# Substitutions in a minibinder against a Pseudomonas DUF669 protein

The target was a DUF669 domain-containing protein from Pseudomonas.

Target sequence: MKNNATGRFKWKVGAQAFESTDLGFVADDQSEDFVVQARSTASDGVDVELTLYIPERDPQRKKYTYGSHDEYQASVHYTVGGRPNSWQGGYVVREAADFSSSDPGIWRVKLIFGIEVALNGGVISIKGEGDVKGAAPWGKTLRKRFPSKPKRKPLPPG

Starting binder: MSTVTIPLEDISGVDRDDLEGLAEDVERFMNALREPPGAPRVVKVDVSFDGDNLVIRIEYDSPIPERLARRYHRRLRRSLALRR

Computed backbone of the complex, before any changes:
Amino acid sequence: MKNNATGRFKWKVGAQAFESTDLGFVADDQSEDFVVQARSTASDGVDVELTLYIPERDPQRKKYTYGSHDEYQASVHYTVGGRPNSWQGGYVVREAADFSSSDPGIWRVKLIFGIEVALNGGVISIKGEGDVKGAAPWGKTLRKRFPSKPKRKPLPPG
Amino acid sequence: MSTVTIPLEDISGVDRDDLEGLAEDVERFMNALREPPGAPRVVKVDVSFDGDNLVIRIEYDSPIPERLARRYHRRLRRSLALRR
């Protein structure tokens, strides 16, 4: 993940506990929504990822429940081995947020969540929390961040 | 049907030689975004370039409300910015 996000997420999937500092955070001052991502690896070696889409930065609205028909609703994916699985129940709480600076690099949000996801023919409960600081600015800052990543084959000596 | 046009500078991890793979990822991603239950399902995604822009055309199995399409487009843009 190429971004400036720092922080920590922790969650449980059934009995298995996860902790991640491999985070993504994208937000800007042009829209109210933002996305937070946390990556980890399950005990069987499979990469997993939580992605939380939060529809607004309004400090007065703190809880989003699955099933809302509002344009401003949250969504959560739990991705297993690259296969995203959308939440089918539960909630996300924006426990704290600070988007007041003109510098997205110091924006911060804390999330608490308890969701249900369909996996392997069953419904799995995922509960957790985390905080993240340092949003990657939408659009403009991405223009300056890097050249293309080298392919997996070694580059010739330069 | 809806169309998203995204400057290539706003996207991370795009392999210009695998647009078919990107179209599959977008379709899978968009269908994972479906909320509430009963929202239109994505049935086809076409990805192409138009100059320095990525153009994503999305077909649905029923008409999509404009407000819902705007939400999906914002989330898609955010996801593509985080893509590896």

All structures and binding effects here were computed rather than measured, and may be mistaken.

## Trial 1

The binder's substitutions were glutamate 35 to leucine and arginine 70 to tyrosine. Loop residue Glu35 had touched target Tyr66 and hydrogen-bonded to Trp87; Arg70, in helix 2, had formed a salt bridge with target Glu71.

The pair was expected to weaken binding, so the starting design remained the parent. No reliable pose emerged, but leucine's inability to replace the hydrogen bond may have mattered.

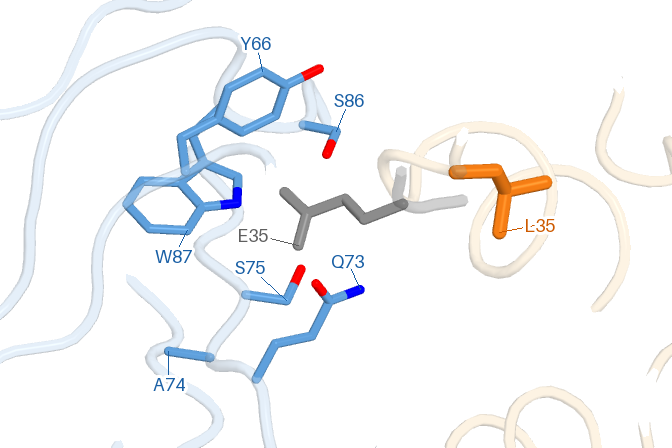
Glutamate 35 to leucine, overlaid on the parent's pose near target Tyr66 and Trp87, with the old side chain gray, the new orange and the target blue. In every panel, a dashed line is a polar contact in that particular model; the description keeps to bonds found in a majority of the models.

## Trial 2

This trial changed leucine 33 to threonine, glutamate 35 to leucine and arginine 84 to isoleucine. Leu33, in helix 1, had rested on target Tyr53 and His77, Glu35 had bonded to target Trp87, and terminal Arg84 had paired with target Asp22.

One would expect this variant to bind more weakly than the parent. Its placement was uncertain, and no single substitution could be blamed.

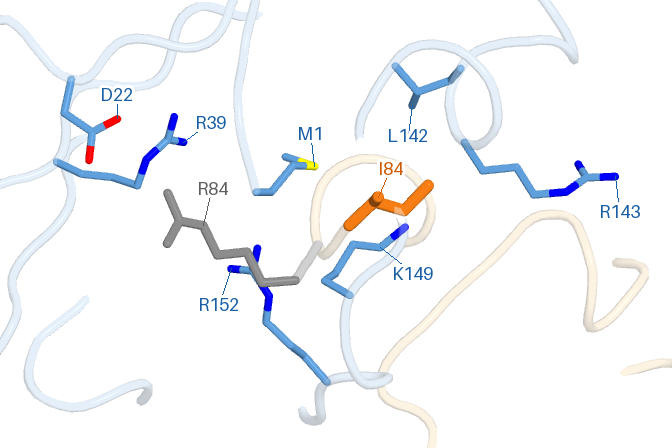
Arginine 84 to isoleucine, near target Met1, Asp22 and Arg39.

## Trial 3

Phenylalanine 29 to glutamine, in helix 1, accompanied arginine 78 to lysine, in helix 2. Phe29 had touched target Tyr53 and His77; Arg78 had lain against target Val26 and Val35, pairing with Asp28 and Asp33.

As a result, predicted affinity was gained, and this variant became the parent. In a shifted pose, Gln29 hydrogen-bonded to target Tyr53. Lys78 kept the target's valines and Asp28 while adding Phe34 and Tyr53. Its flexible chain and charged tip plausibly suited this mixed hydrophobic and acidic patch, though neither substitution was isolated.

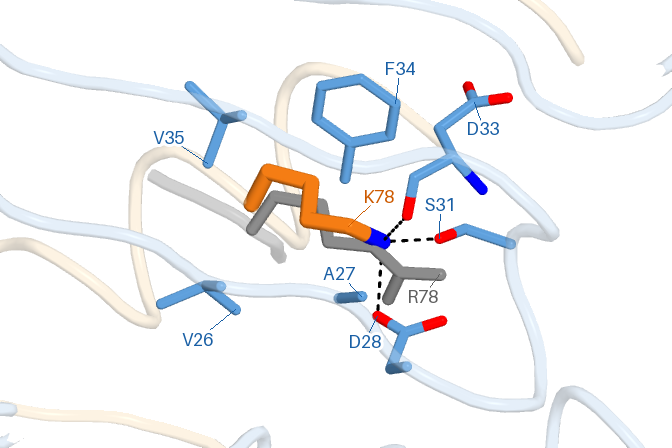
Arginine 78 to lysine, near target Val26, Asp28, Asp33 and Val35.

## Trial 4

Helix 2 received arginine 71 to lysine and alanine 81 to valine. Arg71 had hydrogen-bonded to the target backbone at Ser68 and Asp70; Ala81 had touched target Val26.

In predicted binding, the variant was far inferior to the parent. It had no dependable pose; lysine may have fallen short of the backbone, or valine crowded a close contact.

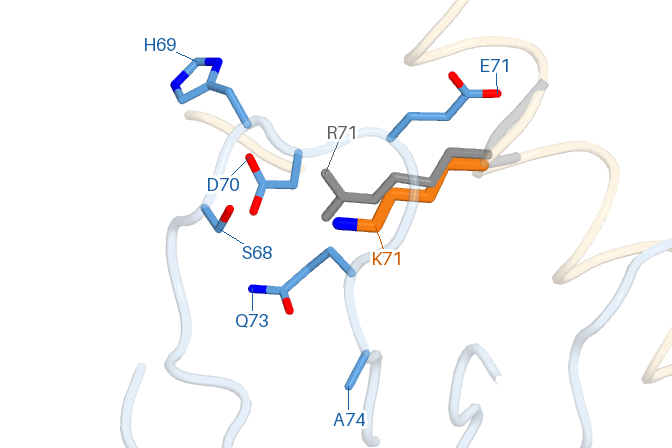
Arginine 71 to lysine, overlaid on the parent's pose near target Ser68 and Asp70.

## Trial 5

Next came arginine 70 to threonine and arginine 75 to histidine, both in helix 2. Arg70 had paired with target Glu71; Arg75 had lain against target Tyr53 and hydrogen-bonded to Ser75.

The changes sharply decreased the binder's computed affinity. No trustworthy pose explained this, although histidine lacks arginine's reach and usually its charge.

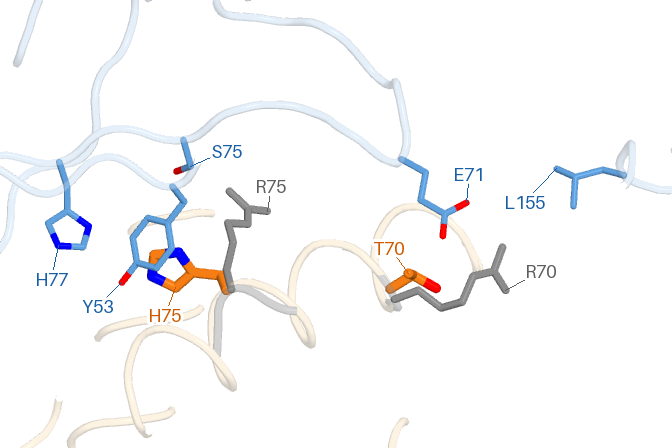
Arginine 75 to histidine and arginine 70 to threonine, overlaid on the parent's pose near target Tyr53 and Glu71.

## Trial 6

The substitutions were glutamine 29 to phenylalanine and leucine 82 to lysine. Gln29 had bonded to target Tyr53; Leu82, in helix 2, had covered target strand residues Gly24, Val26, Val35 and Gln37.

Together they were expected to weaken binding greatly. The pose was unresolved, but a charge on this largely nonpolar patch was a likely cost.

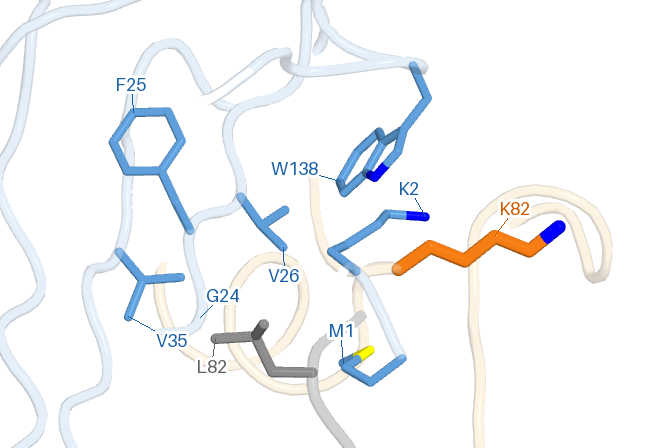
Leucine 82 to lysine, overlaid on the parent's pose near target Gly24, Val26 and Val35.

## Trial 7

Helix 2 received arginine 67 to lysine and arginine 70 to glutamate. Both arginines had formed salt bridges with target Glu71.

One would expect this variant to bind more tightly, and it became the parent. Lys67 only grazed target Glu71, and Glu70 had no lasting contact. The binder shifted, bringing Ala32 into a backbone hydrogen bond with target His77 and Leu33 onto target Tyr53. Better seating of helix 1 perhaps outweighed the lost bridges.

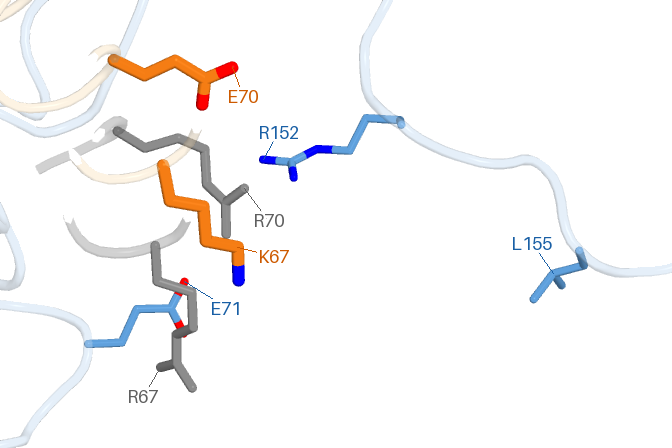
Arginine 67 to lysine and arginine 70 to glutamate, with target Glu71.

## Trial 8

This trial combined glutamine 29 to histidine, glutamate 35 to glycine and arginine 75 to tyrosine. Gln29 had brushed target Tyr53 and His77, Glu35 had bonded to target Trp87, and Arg75 had engaged target Tyr53 and the Gln73 backbone.

In modelled binding, the combination fell far below the parent. No convincing pose emerged; glycine may have both removed a hydrogen bond and loosened the loop.

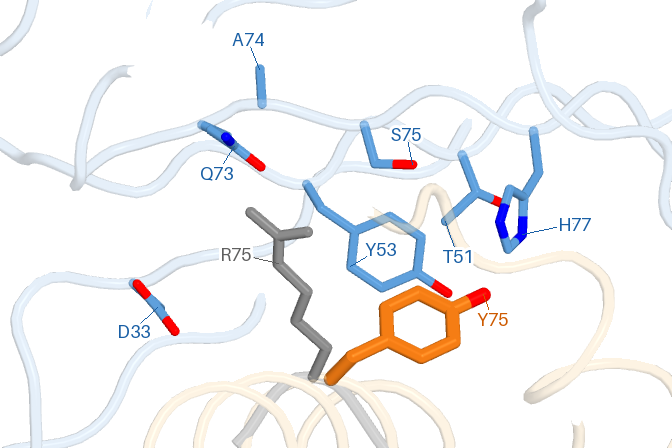
Arginine 75 to tyrosine, overlaid on the parent's pose near target Tyr53 and Gln73.

## Trial 9

Glutamine 29 to histidine and arginine 75 to tyrosine were repeated with Glu35 intact. Both old residues had bordered target Tyr53.

The changes decreased predicted affinity, though less than in trial 8, suggesting that Glu35 mattered. His29 touched target Pro84, while Tyr75 met target Val35, Thr51 and Tyr53 and hydrogen-bonded to His77. However, the pose moved: Ala32 lost its bond to target His77, and Leu33 lost its packing. Tyrosine's new contacts apparently came at the expense of helix 1.

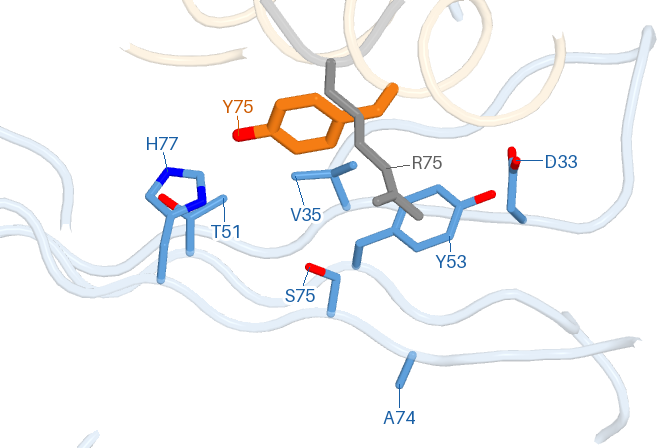
Arginine 75 to tyrosine, near target Val35, Thr51, Tyr53 and His77.

## Trial 10

The loop substitutions were proline 37 to lysine and arginine 84 to leucine. Pro37 had grazed target Tyr66; Arg84 had paired with target Asp22 beside the like-charged Arg39.

As a result, computed affinity was lost. In a shifted pose, Lys37 found no stable partner, Leu84 bonded backbone to backbone with target Met1, and Leu82 lost its backbone bond to target Arg39. The salt bridge may have been worth the nearby repulsion.

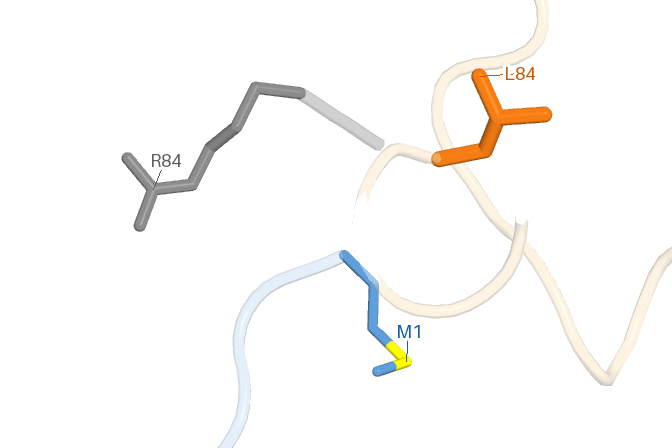
Arginine 84 to leucine near target Met1, with the parent overlaid on the new pose.

## Trial 11

Glutamine 29 to histidine accompanied proline 36 to leucine. Gln29 had skimmed target Tyr53 and His77; loop residue Pro36 had no persistent contact.

The pair was expected to leave binding about as it was, and the parent stayed. His29 hydrogen-bonded to target Tyr53, seemingly adding little, and Leu36 remained unengaged.

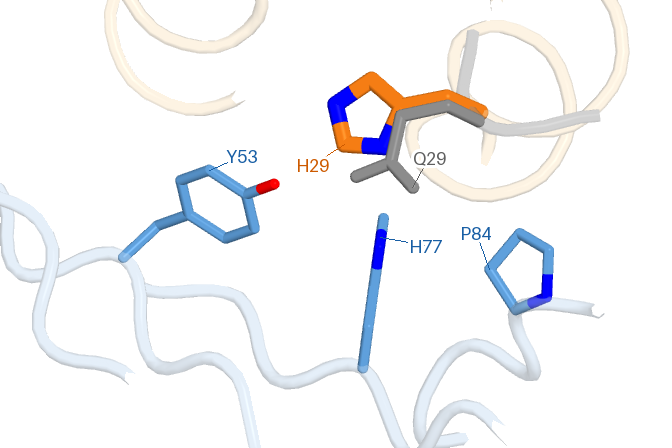
Glutamine 29 to histidine, near target Tyr53, His77 and Pro84.

## Trial 12

This trial changed serine 2 to proline, glutamine 29 to histidine and serine 79 to arginine. Loop residue Ser2 had no regular target partner; Gln29 and Ser79, the latter in helix 2, had brushed target Tyr53.

One would expect tighter binding from this variant, which became the parent. Pro2 stayed unengaged, and His29 touched target Pro84. Arg79 lay against target Tyr53 and formed a salt bridge with Glu49, despite nearby Arg39. That bridge was a plausible source of the gain, though it was not tested alone.

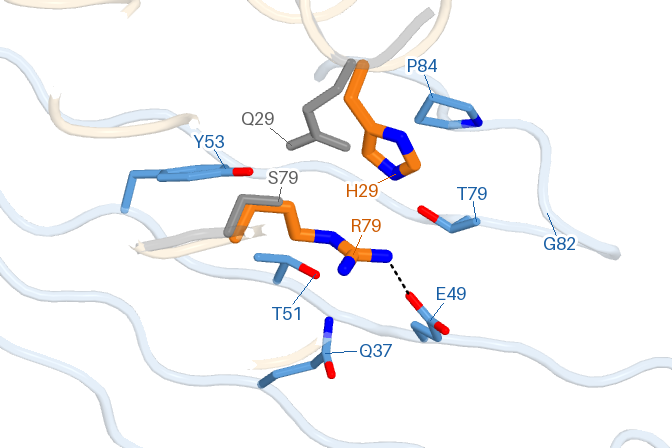
Serine 79 to arginine and glutamine 29 to histidine, near target Glu49, Tyr53 and Pro84.

## Trial 13

Leucine 33 to isoleucine accompanied leucine 82 to isoleucine. Leu33 had touched target Tyr53 and His77; Leu82 had covered the patch around target Val26 and Val35.

In predicted binding, the variant was far inferior to the parent. The pose shifted, Ile33 lost target His77, Ile82 lost target Val35, and Glu35 lost its bond to target Trp87. Branching nearer the backbone probably fitted one or both sites poorly, despite similar hydrophobicity.

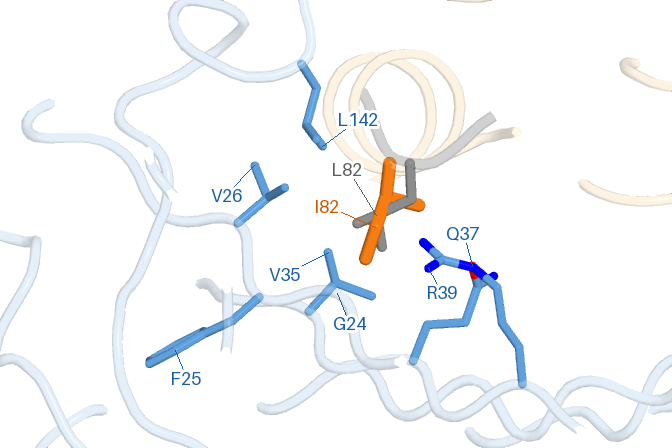
Leucine 82 to isoleucine, near target Gly24, Val26, Val35 and Gln37.

## Trial 14

The substitutions were arginine 28 to phenylalanine, glutamate 35 to valine and lysine 78 to tyrosine. Arg28, in helix 1, had touched target Pro84; Glu35 had bonded to target Ser75, Ser86 and Trp87; Lys78 had paired with target Asp28 and Asp33.

These changes greatly decreased modelled affinity. Phe28 met target Arg83 and Pro84, Val35 touched only target Gln73, and Tyr78 exchanged salt bridges for hydrogen bonds. Packing apparently could not replace what the charged side chains had supplied.

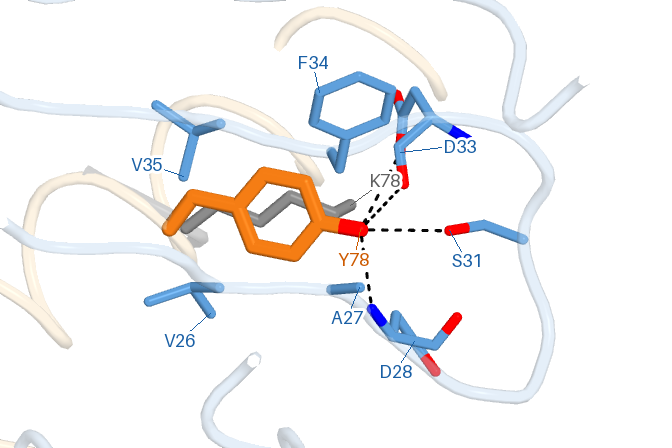
Lysine 78 to tyrosine, near target Asp28 and Asp33.

## Trial 15

Next came aspartate 10 to asparagine and arginine 84 to glutamine. Loop residue Asp10 had touched target Trp138 and Thr141; Arg84 had paired with target Asp22.

As a result, much predicted affinity was lost. No reliable pose was found, and removing either charge could have been responsible.

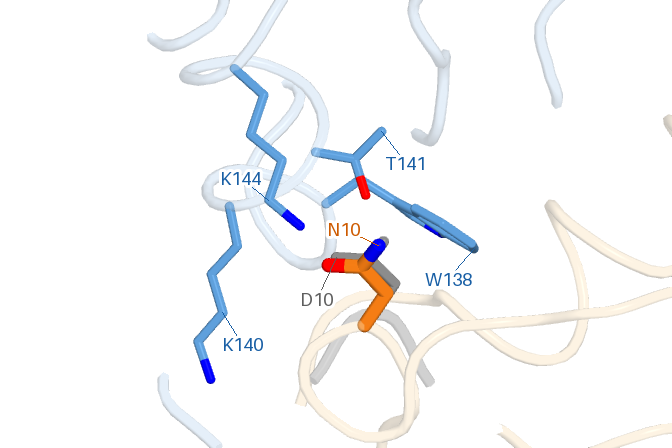
Aspartate 10 to asparagine, overlaid on the parent's pose near target Trp138 and Thr141.

## Trial 16

This trial combined alanine 32 to arginine, lysine 78 to serine and arginine 79 to isoleucine. Ala32 had made backbone hydrogen bonds to target His77 and Ser86; Lys78 had paired with target Asp28 and Asp33, and Arg79 with target Glu49.

The combination was expected to weaken binding greatly. In a shifted pose, Arg32 bonded to target Pro84 and Asn85 but approached the positive Arg83. Ser78 kept only target Val35, and Ile79 only target Tyr53. Lost salt bridges and new repulsion probably contributed.

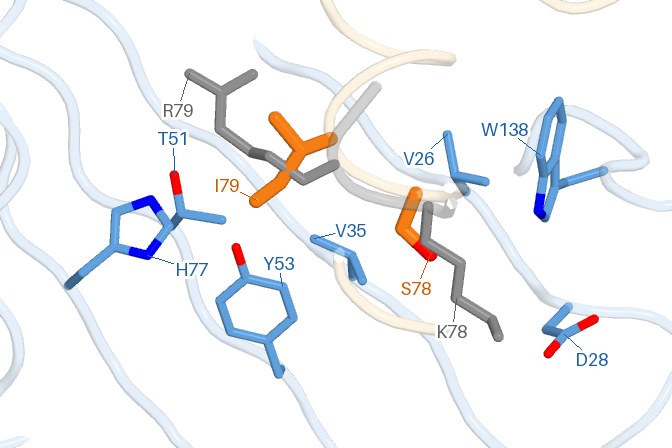
Lysine 78 to serine and arginine 79 to isoleucine, near target Asp28, Val35 and Tyr53.

## Trial 17

Glutamate 9 to aspartate accompanied lysine 78 to valine. Loop residue Glu9 had touched target Lys140; Lys78 had crossed target Val26 and Val35 to reach Asp28 and Asp33.

One would expect this variant to bind far more weakly than the parent. Asp9 only skimmed target Lys140 and Thr141. Val78 kept the valine contacts but lost both salt bridges, again suggesting a need for charge here.

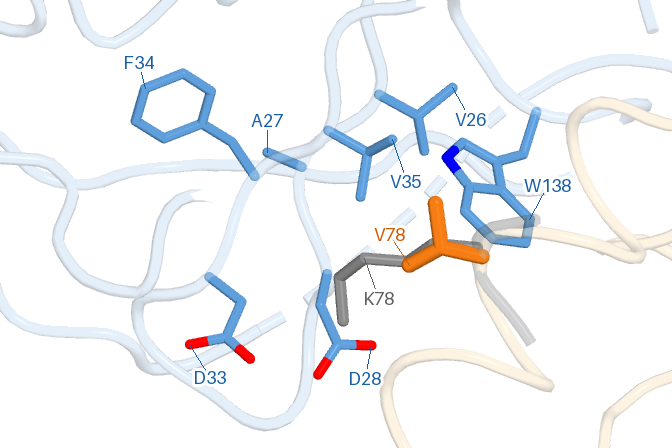
Lysine 78 to valine, near target Val26, Asp28, Asp33 and Val35.

## The resulting design

The best design came from trial 12 and was predicted to bind far better than the start, with a confidently modelled interface. It carried Pro2, His29, Lys67, Glu70, Lys78 and Arg79.

Final binder: MPTVTIPLEDISGVDRDDLEGLAEDVERHMNALREPPGAPRVVKVDVSFDGDNLVIRIEYDSPIPEKLAERYHRRLRKRLALRR

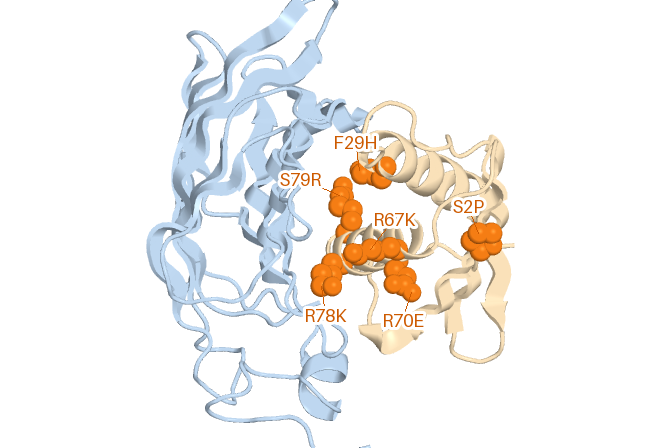
The final complex, with the target pale blue, the binder pale orange and side chains differing from the start as orange spheres.

The predictions favored long, positive binder side chains facing the target's acids: Lys78 at Asp28 and Asp33, Arg79 at Glu49, and Arg84 at Asp22. Salt bridges to target Glu71 appeared dispensable. For packing, they favored Leu33 against target Tyr53 and His77, and Leu82 against target Val26 and Val35. Hydrogen bonds came from the backbone of a small Ala32, from Glu35 reaching target Ser75, Ser86 and Trp87, and from Arg71 and Arg75 reaching target Gln73.

Because substitutions came in groups, these preferences remained inferences. The predictions disfavored variants with uncharged residues at binder positions 35, 78 or 84, branching near the backbone at 33 or 82, a charge at 82, or a ring at 75.